User: The target is a polymerase nucleotidyl transferase domain-containing protein from Verrucomicrobiota, possibly just one domain of it. The binder is a nanobody, numbered sequentially rather than by an antibody scheme.

Target: MHRTHHNRRRPRANRRLPLRLWHPDVPGPLWNGTKRVRSKQISAYCRVVARESQPQRIILFGSYAAGSATPESDVDLIVVMPFQGSPTDQVVKIRGRAEAPFPMDLLVWKPGRMRRQDSFTRSVLREGKVMYEARHA

Starting nanobody: QVQLVETGGGLVQPGGSLKLSCAASGSISSFKFVGWYRQAPGKQRELVATMYRSTFAFSEDSVKGRFTISRDNAKNTVYLQMNSLKPEDTAVYYCNASYDDDSDDSYWGQGTQVTVSS

The two are predicted to dock like this:
Amino acid sequence: MHRTHHNRRRPRANRRLPLRLWHPDVPGPLWNGTKRVRSKQISAYCRVVARESQPQRIILFGSYAAGSATPESDVDLIVVMPFQGSPTDQVVKIRGRAEAPFPMDLLVWKPGRMRRQDSFTRSVLREGKVMYEARHA
Amino acid sequence: QVQLVETGGGLVQPGGSLKLSCAASGSISSFKFVGWYRQAPGKQRELVATMYRSTFAFSEDSVKGRFTISRDNAKNTVYLQMNSLKPEDTAVYYCNASYDDDSDDSYWGQGTQVTVSS
Repeated sequence: MHRTHHNRRRPRANRRLPLRLWHPDVPGPLWNGTKRVRSKQISAYCRVVARESQPQRIILFGSYAAGSATPESDVDLIVVMPFQGSPTDQVVKIRGRAEAPFPMDLLVWKPGRMRRQDSFTRSVLREGKVMYEARHA
Repeated sequence: QVQLVETGGGLVQPGGSLKLSCAASGSISSFKFVGWYRQAPGKQRELVATMYRSTFAFSEDSVKGRFTISRDNAKNTVYLQMNSLKPEDTAVYYCNASYDDDSDDSYWGQGTQVTVSS
């Protein structure tokens, strides 16, 4: 449910979910559950995260990066940045500054985490898509 | 606090199979990562297989094609199916689970011995 309910009348063309543009950086109609998330929506969200949290890098991985996403798929993102405390708390901070308009799983990595030699890390680095990279990391 | 208990280890001949189980005292559905590690005598503990949520399973190069991690959230159990076992797979196998991508903030089992010997 969107916070602003005052203009709840739905357009006839899209009656499955209320259409409401609340976040100024989110382009067009939001994800309505019948189609996979569009790449420009993902890119727009990554730009908000970049502005609000100033990470070194944002990596898209999982089914959206592999081109195998379905309407039921979550968008899988990794935000690479220095932080103190637990990764879980840092994820809460990032999400609090950038509300995702679609189903999303978020991991946060310290920069050194990318150097691990396990198969998950290699898969992310080889097959993931860099959505944002700071000019001077 | 979650406790993890591994079972299913034992003595097996080369080429044989075992299935390890890791029972959790609480729900595992909220863990982002589950994994299996092993430690042979005189060696450092090494990652064997990991699973991100219920979606992406990875086996490390030393066991790729032979070992498969899986999870059953309804039974709060993680599995390691081990096929084509070799003497170099002899080790204590440990289950690991974590809520985030940080192995220092995670839960470990006590381990189960696997011995592959002709």

What is the site like?

Advisor: It spans target strands carrying D76 and D105 through W109, helices carrying P87, T88, R113, S119 and F120, and loops including F61 and G62. All structures and binding effects here are computed, not measured. Each step is compared with the parent sequence, the best design so far.

User: The first step is S59->T with D101->K. Binder S59 hydrogen-bonds through its backbone to target S119, while D101 bonds to target W109 and forms a salt bridge with R113. I claim the variant binds better. Do you agree?

Advisor: I disagree; it is predicted to bind far worse, with no reliable pose. Lysine would put a positive charge beside target R113, a plausible cause, though the threonine may contribute.

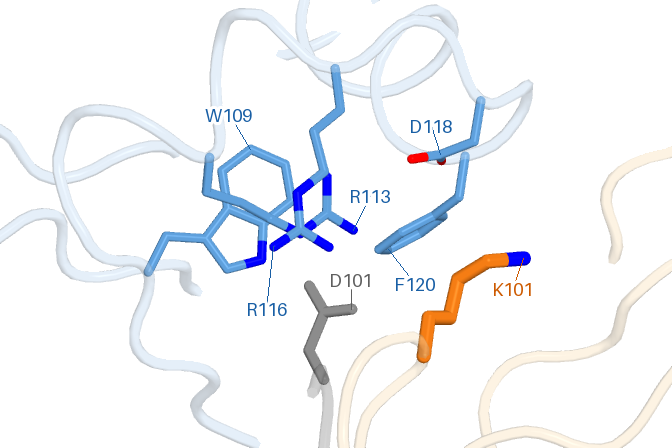
D101->K near target W109 and R113, with the old side chain gray, the new one orange and target residues blue. The close-ups each come from a single predicted structure, whose polar contacts are dashed; some don't hold up in repeat predictions, and the text doesn't count them.

User: Binder F33 rests against target L107 and F120, and F56 against target G62. What's the binding outcome of F33->L with F56->P?

Advisor: A large predicted reduction, and no trustworthy placement. Leucine may cover that hydrophobic patch less well than a ring, and proline could distort CDR2.

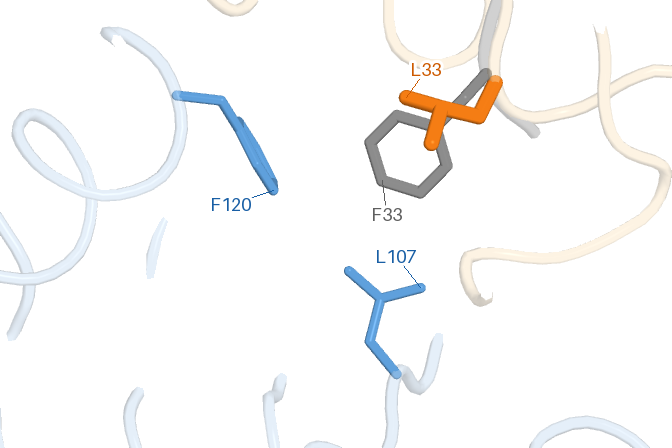
F33->L by target L107 and F120, overlaid on the parent's pose.

User: Binder S30 has no steady contact, and R53 forms a salt bridge with target D105. Verdict on S30->R with R53->G?

Advisor: Strongly detrimental in the prediction, which finds no dependable pose. Glycine gives up the charge pairing and may loosen the loop, but the added arginine's effect cannot be separated out.

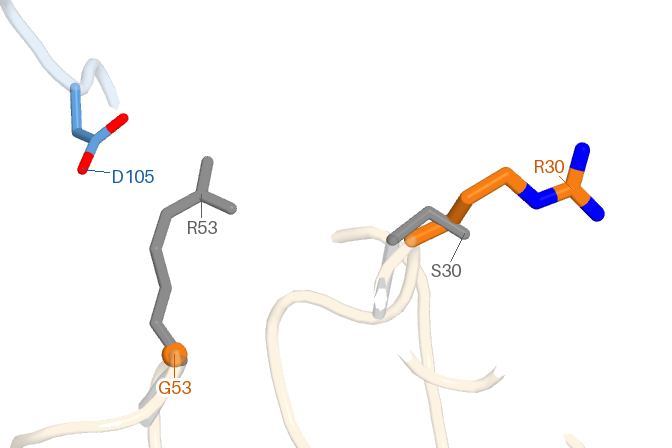
R53->G and S30->R with target D105, overlaid on the parent's pose.

User: Binder F56 touches target G62, and F58 lies against target S119, F120 and S123. Is the variant with F56->D and F58->V a weaker or stronger partner?

Advisor: Much weaker, the model suggests, and its position is uncertain. Valine probably cannot span that helix face, while aspartate brings negative charge near target D76.

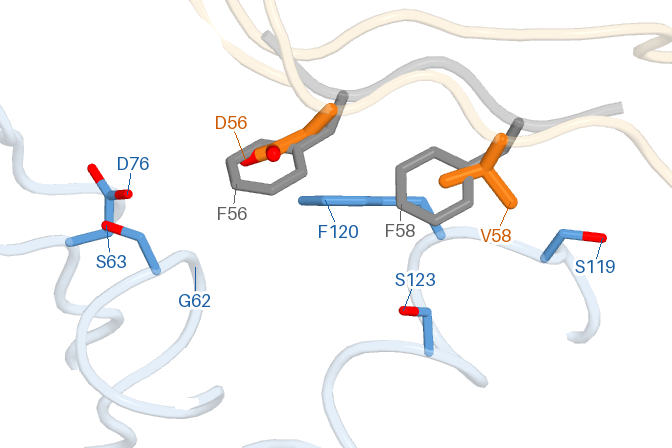
F58->V and F56->D near target G62, D76, S119 and F120.

User: Binder F33 and Y52 both contact target L107 and F120, and Y52 also meets target F61. Suppose I say F33->I with Y52->G improves binding?

Advisor: I disagree; predicted binding is far worse, without a credible pose. Removing both rings likely leaves the hydrophobic patch poorly covered.

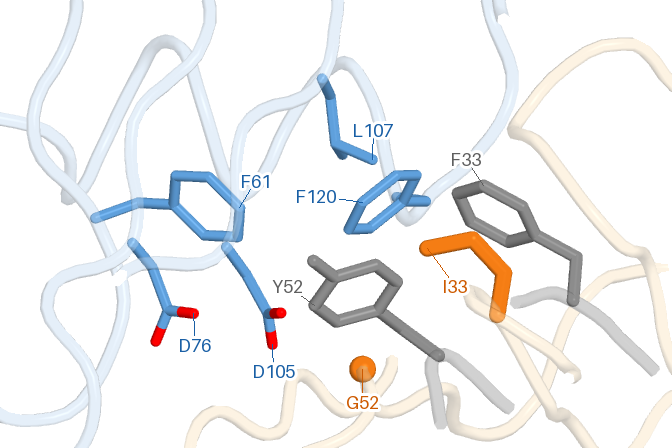
Y52->G and F33->I beside target F61, L107 and F120.

User: What comes of Y52->L with D101->T? The binder's tyrosine covers target F61, L107 and F120, and its aspartate holds target W109 and R113.

Advisor: A large drop in predicted binding, with a shifted pose. Binder L52 reaches only target F61. T101 hydrogen-bonds to target R113 and touches F120, but loses the salt bridge and W109. Binder F56 gains target F61, while R53, S59 and E60 each lose a contact. Both replacements seem to anchor the nanobody less well.

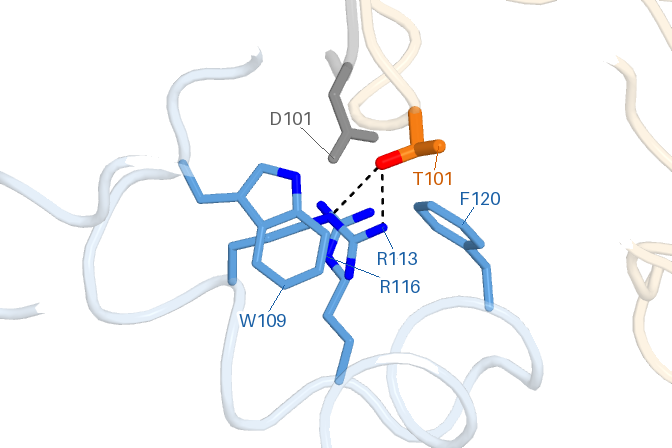
D101->T among target W109, R113, R116 and F120.

User: Neither binder I28 in CDR1 nor T55 in CDR2 steadily touches the target. Your verdict on I28->L with T55->S?

Advisor: Beneficial, by prediction, so both enter the parent sequence. Neither new residue makes a steady contact, but binder K32 now leans on target L107, and D101 gains a backbone hydrogen bond to target R116. The loops may settle differently; the direct contacts don't explain the gain.

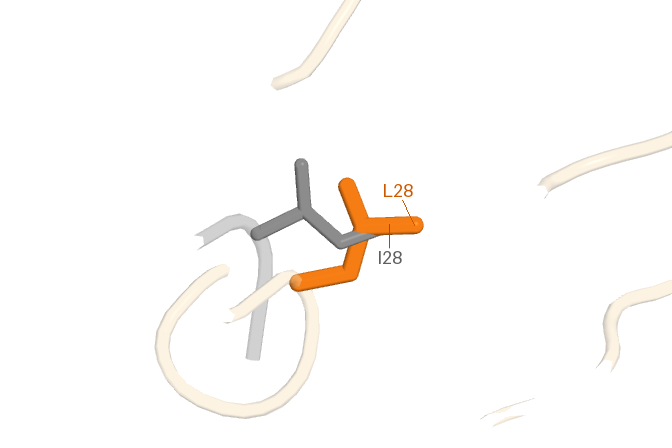
I28->L, with no target residue close enough to draw.

User: In this parent, binder Y52 has its hydrophobic contacts plus a hydrogen bond to target D76, and R53 pairs with target D105. Do Y52->K and R53->Y make a weaker or stronger partner?

Advisor: Far weaker, as modelled, with no settled pose. Swapping the order of ring and positive charge probably mismatches both, putting charge on the hydrophobic patch and a neutral ring at target D105.

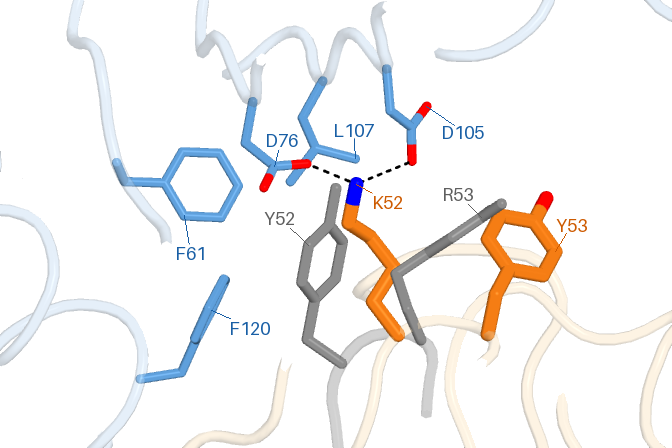
Y52->K and R53->Y near target F61, D76, D105 and L107.

User: Binder F56 sits on target G62, and the S59 backbone bonds to target S119. My claim is that F56->Y with S59->R beats the parent. Agree?

Advisor: No, it is expected to bind far worse, and no pose is convincing. Arginine might crowd the backbone's close approach to target S119, or tyrosine's hydroxyl might fit badly. Both substitutions tried at binder 59 have partners, so neither is isolated.

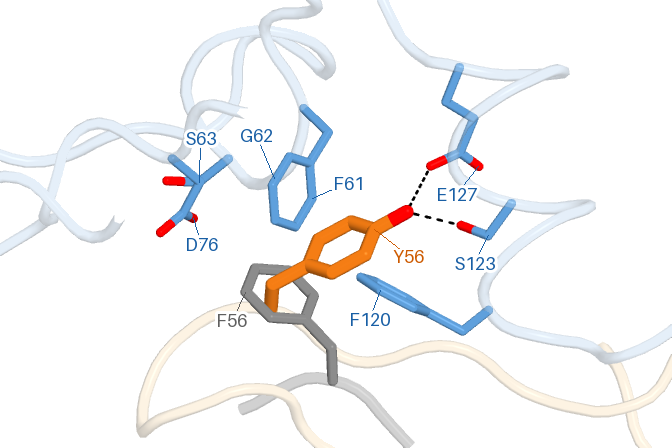
F56->Y near target F61, G62, S63 and D76.

User: Binder K32 bonds to the target L106 backbone and touches L107, while F58 covers target S119, F120 and S123. What happens with K32->Y and F58->L?

Advisor: Predicted binding falls sharply, and the placement is unreliable. Tyrosine may be too bulky beside the target strand, and leucine lacks phenylalanine's flat face.

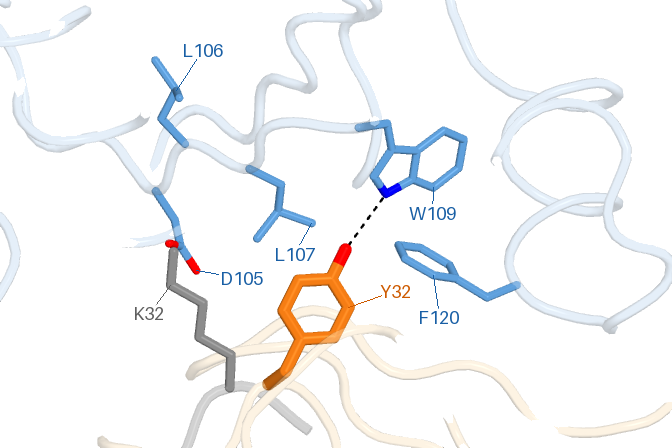
K32->Y beside target D105, L106 and L107.

User: Binder F33 contacts target L107, F58 contacts target S119 and S123, and they share target F120. Verdict on F33->V with F58->W?

Advisor: Heavily detrimental, computationally, with no firm pose. Valine may leave a gap on one side of target F120 while tryptophan overfills the other.

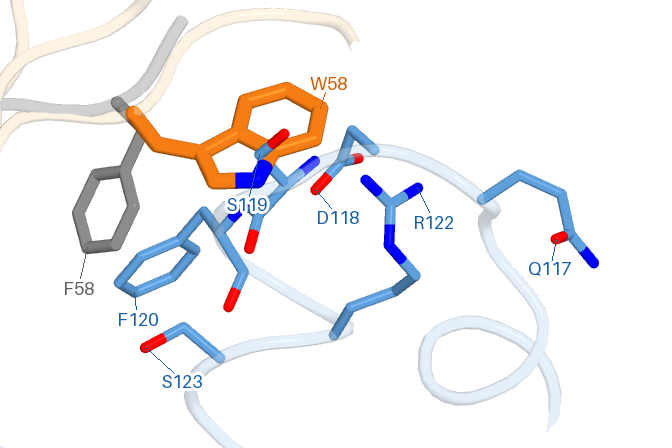
F58->W near target S119, F120 and S123, overlaid on the parent's pose.

User: Binder F33 and Y52 share target L107 and F120, and Y52 bonds to target D76. Is the F33->W, Y52->F variant weaker or stronger?

Advisor: Much weaker, the prediction says, and it cannot be placed reliably. Staying aromatic is apparently not enough: tryptophan is larger, and phenylalanine lacks the hydroxyl that can bond to target D76.

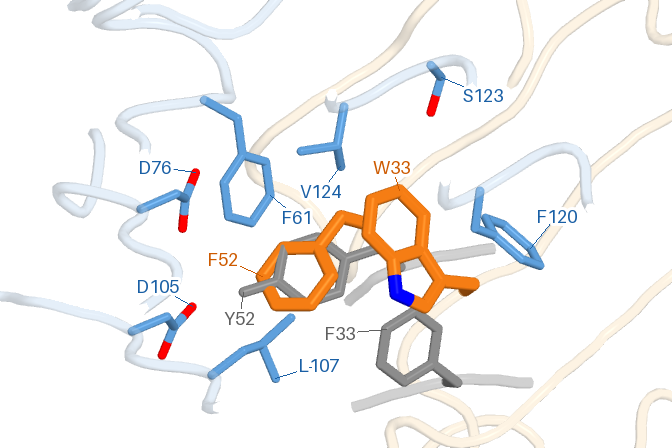
Y52->F and F33->W among target F61, D76, L107 and F120.

User: Binder Y52 contacts target F61, D76, L107 and F120, and D102 rests on target P87. I propose that Y52->R with D102->N binds better. Do you agree?

Advisor: I don't; modelled binding is far worse, with no clear pose. Arginine could pair with target D76 but probably suits the hydrophobic neighbours poorly. The asparagine's share is unknown.

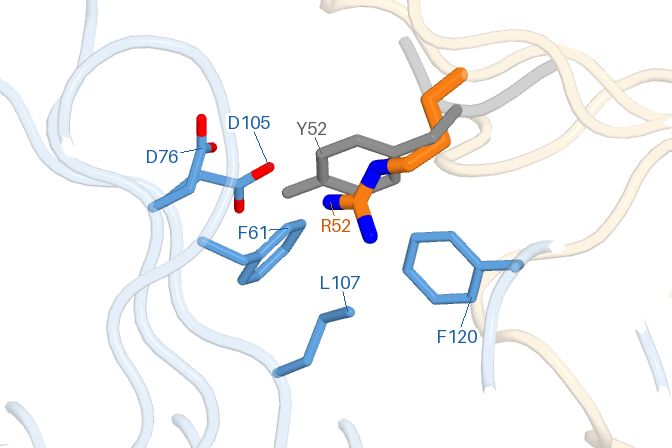
Y52->R near target F61, D76 and F120, overlaid on the parent's pose.

User: Binder K32 holds the target strand at L106 and L107, and F56 touches target G62. What's the outcome of K32->G with F56->L?

Advisor: A steep predicted reduction, leaving the pose undetermined. Glycine removes the side chain that reaches the strand and may make CDR1 more flexible. This pair alone says little about the leucine.

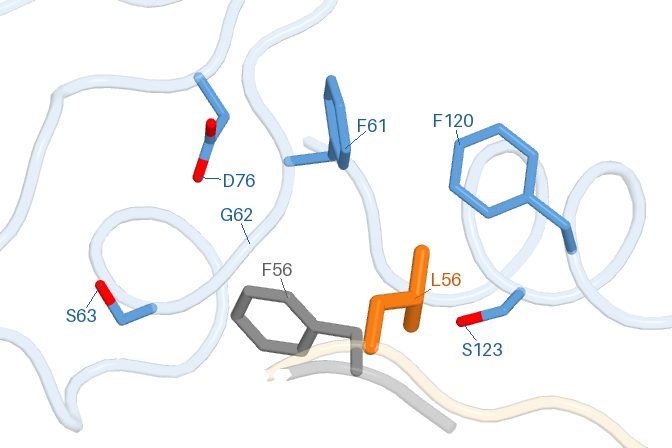
F56->L near target F61, G62 and S63, overlaid on the parent's pose.

User: Binder D100 touches target P87 and bonds to T88, while D101 engages target W109, R113 and R116. How do you judge D100->W with D101->W?

Advisor: Very detrimental in the model, which offers no believable pose. Two large rings likely crowd CDR3, and the salt bridge to target R113 becomes impossible.

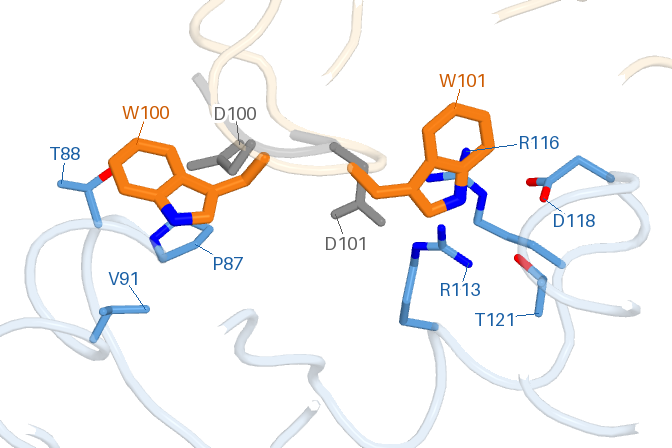
D101->W and D100->W near target P87, T88 and R113, overlaid on the parent's pose.

User: Binder R53 pairs with target D105, and F56 lies on target G62. Do R53->K and F56->Q give a weaker or stronger partner?

Advisor: Stronger, it appears from the prediction, and both carry forward. Binder K53 forms salt bridges with target D76 as well as D105, while Q56 only grazes target G62 and D76. Binder Y52 now also rests on target D76, though it and K32 lose contact with target L107. Lysine's fit between the acids is a plausible reason, but glutamine may help too.

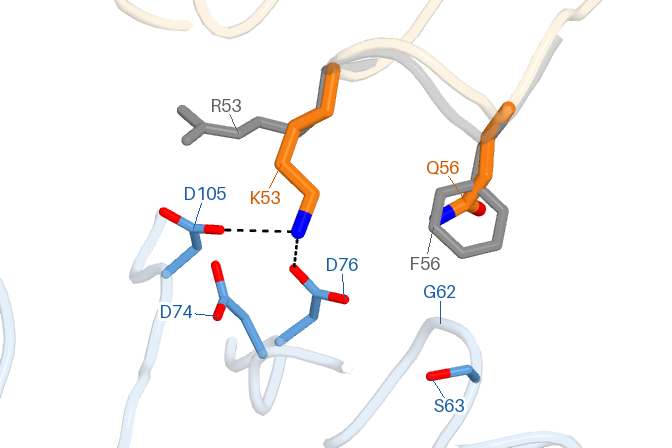
R53->K and F56->Q near target G62, D74, D76 and D105.

User: Binder D100 and D102 both touch target P87, and D100 bonds to target T88. I claim D100->Q with D102->E outperforms the parent. Agree or disagree?

Advisor: Agree, it is predicted to bind better and becomes the parent. Binder Q100 trades the T88 bond for hydrogen bonds to the target backbone at L106 and V108, and touches P87 and L107. E102 stays on target P87.

Binder K32 loses its bond to target L106 but regains L107 and forms a salt bridge with target D105. The binder's own D105 bonds to the target T88 backbone, while D101 loses target R116. Glutamine's longer side chain can both donate and accept hydrogen bonds, which likely suits an exposed strand edge, though its effect isn't isolated.

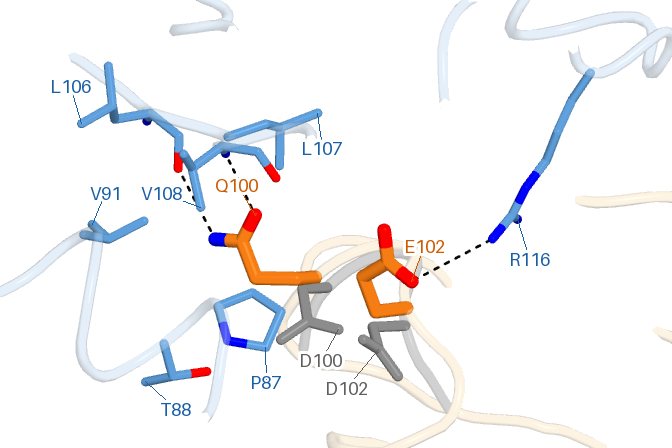
D100->Q and D102->E near target P87, T88, L106 and V108.

User: Binder Q56 only brushes target G62 and S63, and Y99 scarcely meets target T88. What's the binding outcome of Q56->L with Y99->P?

Advisor: No meaningful predicted shift, so the parent stays. Binder L56 rests on target F61, and P99 remains marginal at target T88. Binder Y52 regains target L107, while binder D105 loses its bond to the T88 backbone, so gains and losses may cancel. Leucine is tolerated at 56 here, which hints that K32->G drove the earlier loss, although the parents differ.

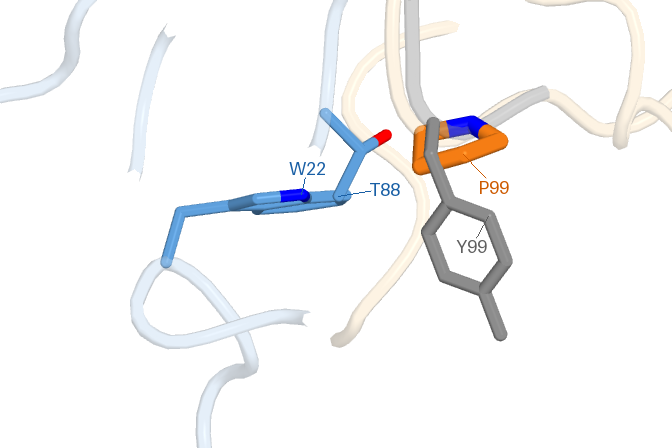
Y99->P with target W22 and T88, the old binder overlaid on the new pose.

User: Which design is best overall?

Advisor: The one carrying I28->L, T55->S, R53->K, F56->Q, D100->Q and D102->E. It is predicted to bind far better than the start, with a confidently modelled interface.

Final nanobody: QVQLVETGGGLVQPGGSLKLSCAASGSLSSFKFVGWYRQAPGKQRELVATMYKSSQAFSEDSVKGRFTISRDNAKNTVYLQMNSLKPEDTAVYYCNASYQDESDDSYWGQGTQVTVSS

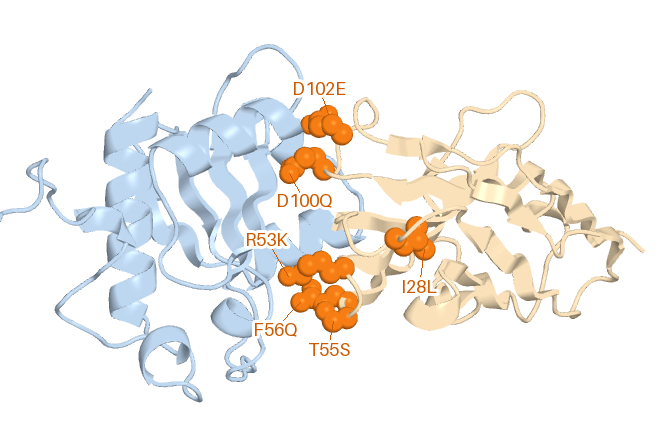
The final complex, with the target pale blue, the binder pale orange and side chains that differ from the start as orange spheres.

User: What does this target want from a binder?

Advisor: The predictions favor binder F33, Y52 and F58 around target F120, with F33 reaching target L107 and Y52 reaching target F61 and D76. Every variant altering these rings fares far worse, even with another aromatic.

They also favor matched charges: binder K53 among target D74, D76 and D105, K32 at target D105, and D101 at target R113 and W109. Binder Q100 supplies an amide for the target strand's backbone, with E102 against target P87. Binder S59 and E60 hold target S119, and binder D61 pairs with target R122. Binder positions 56 and 99 look more forgiving.

The predictions argue against resizing the three rings, removing those charges, enlarging binder S59 or putting tryptophans at binder 100 and 101. Since all substitutions come in pairs, each single-position preference remains an inference.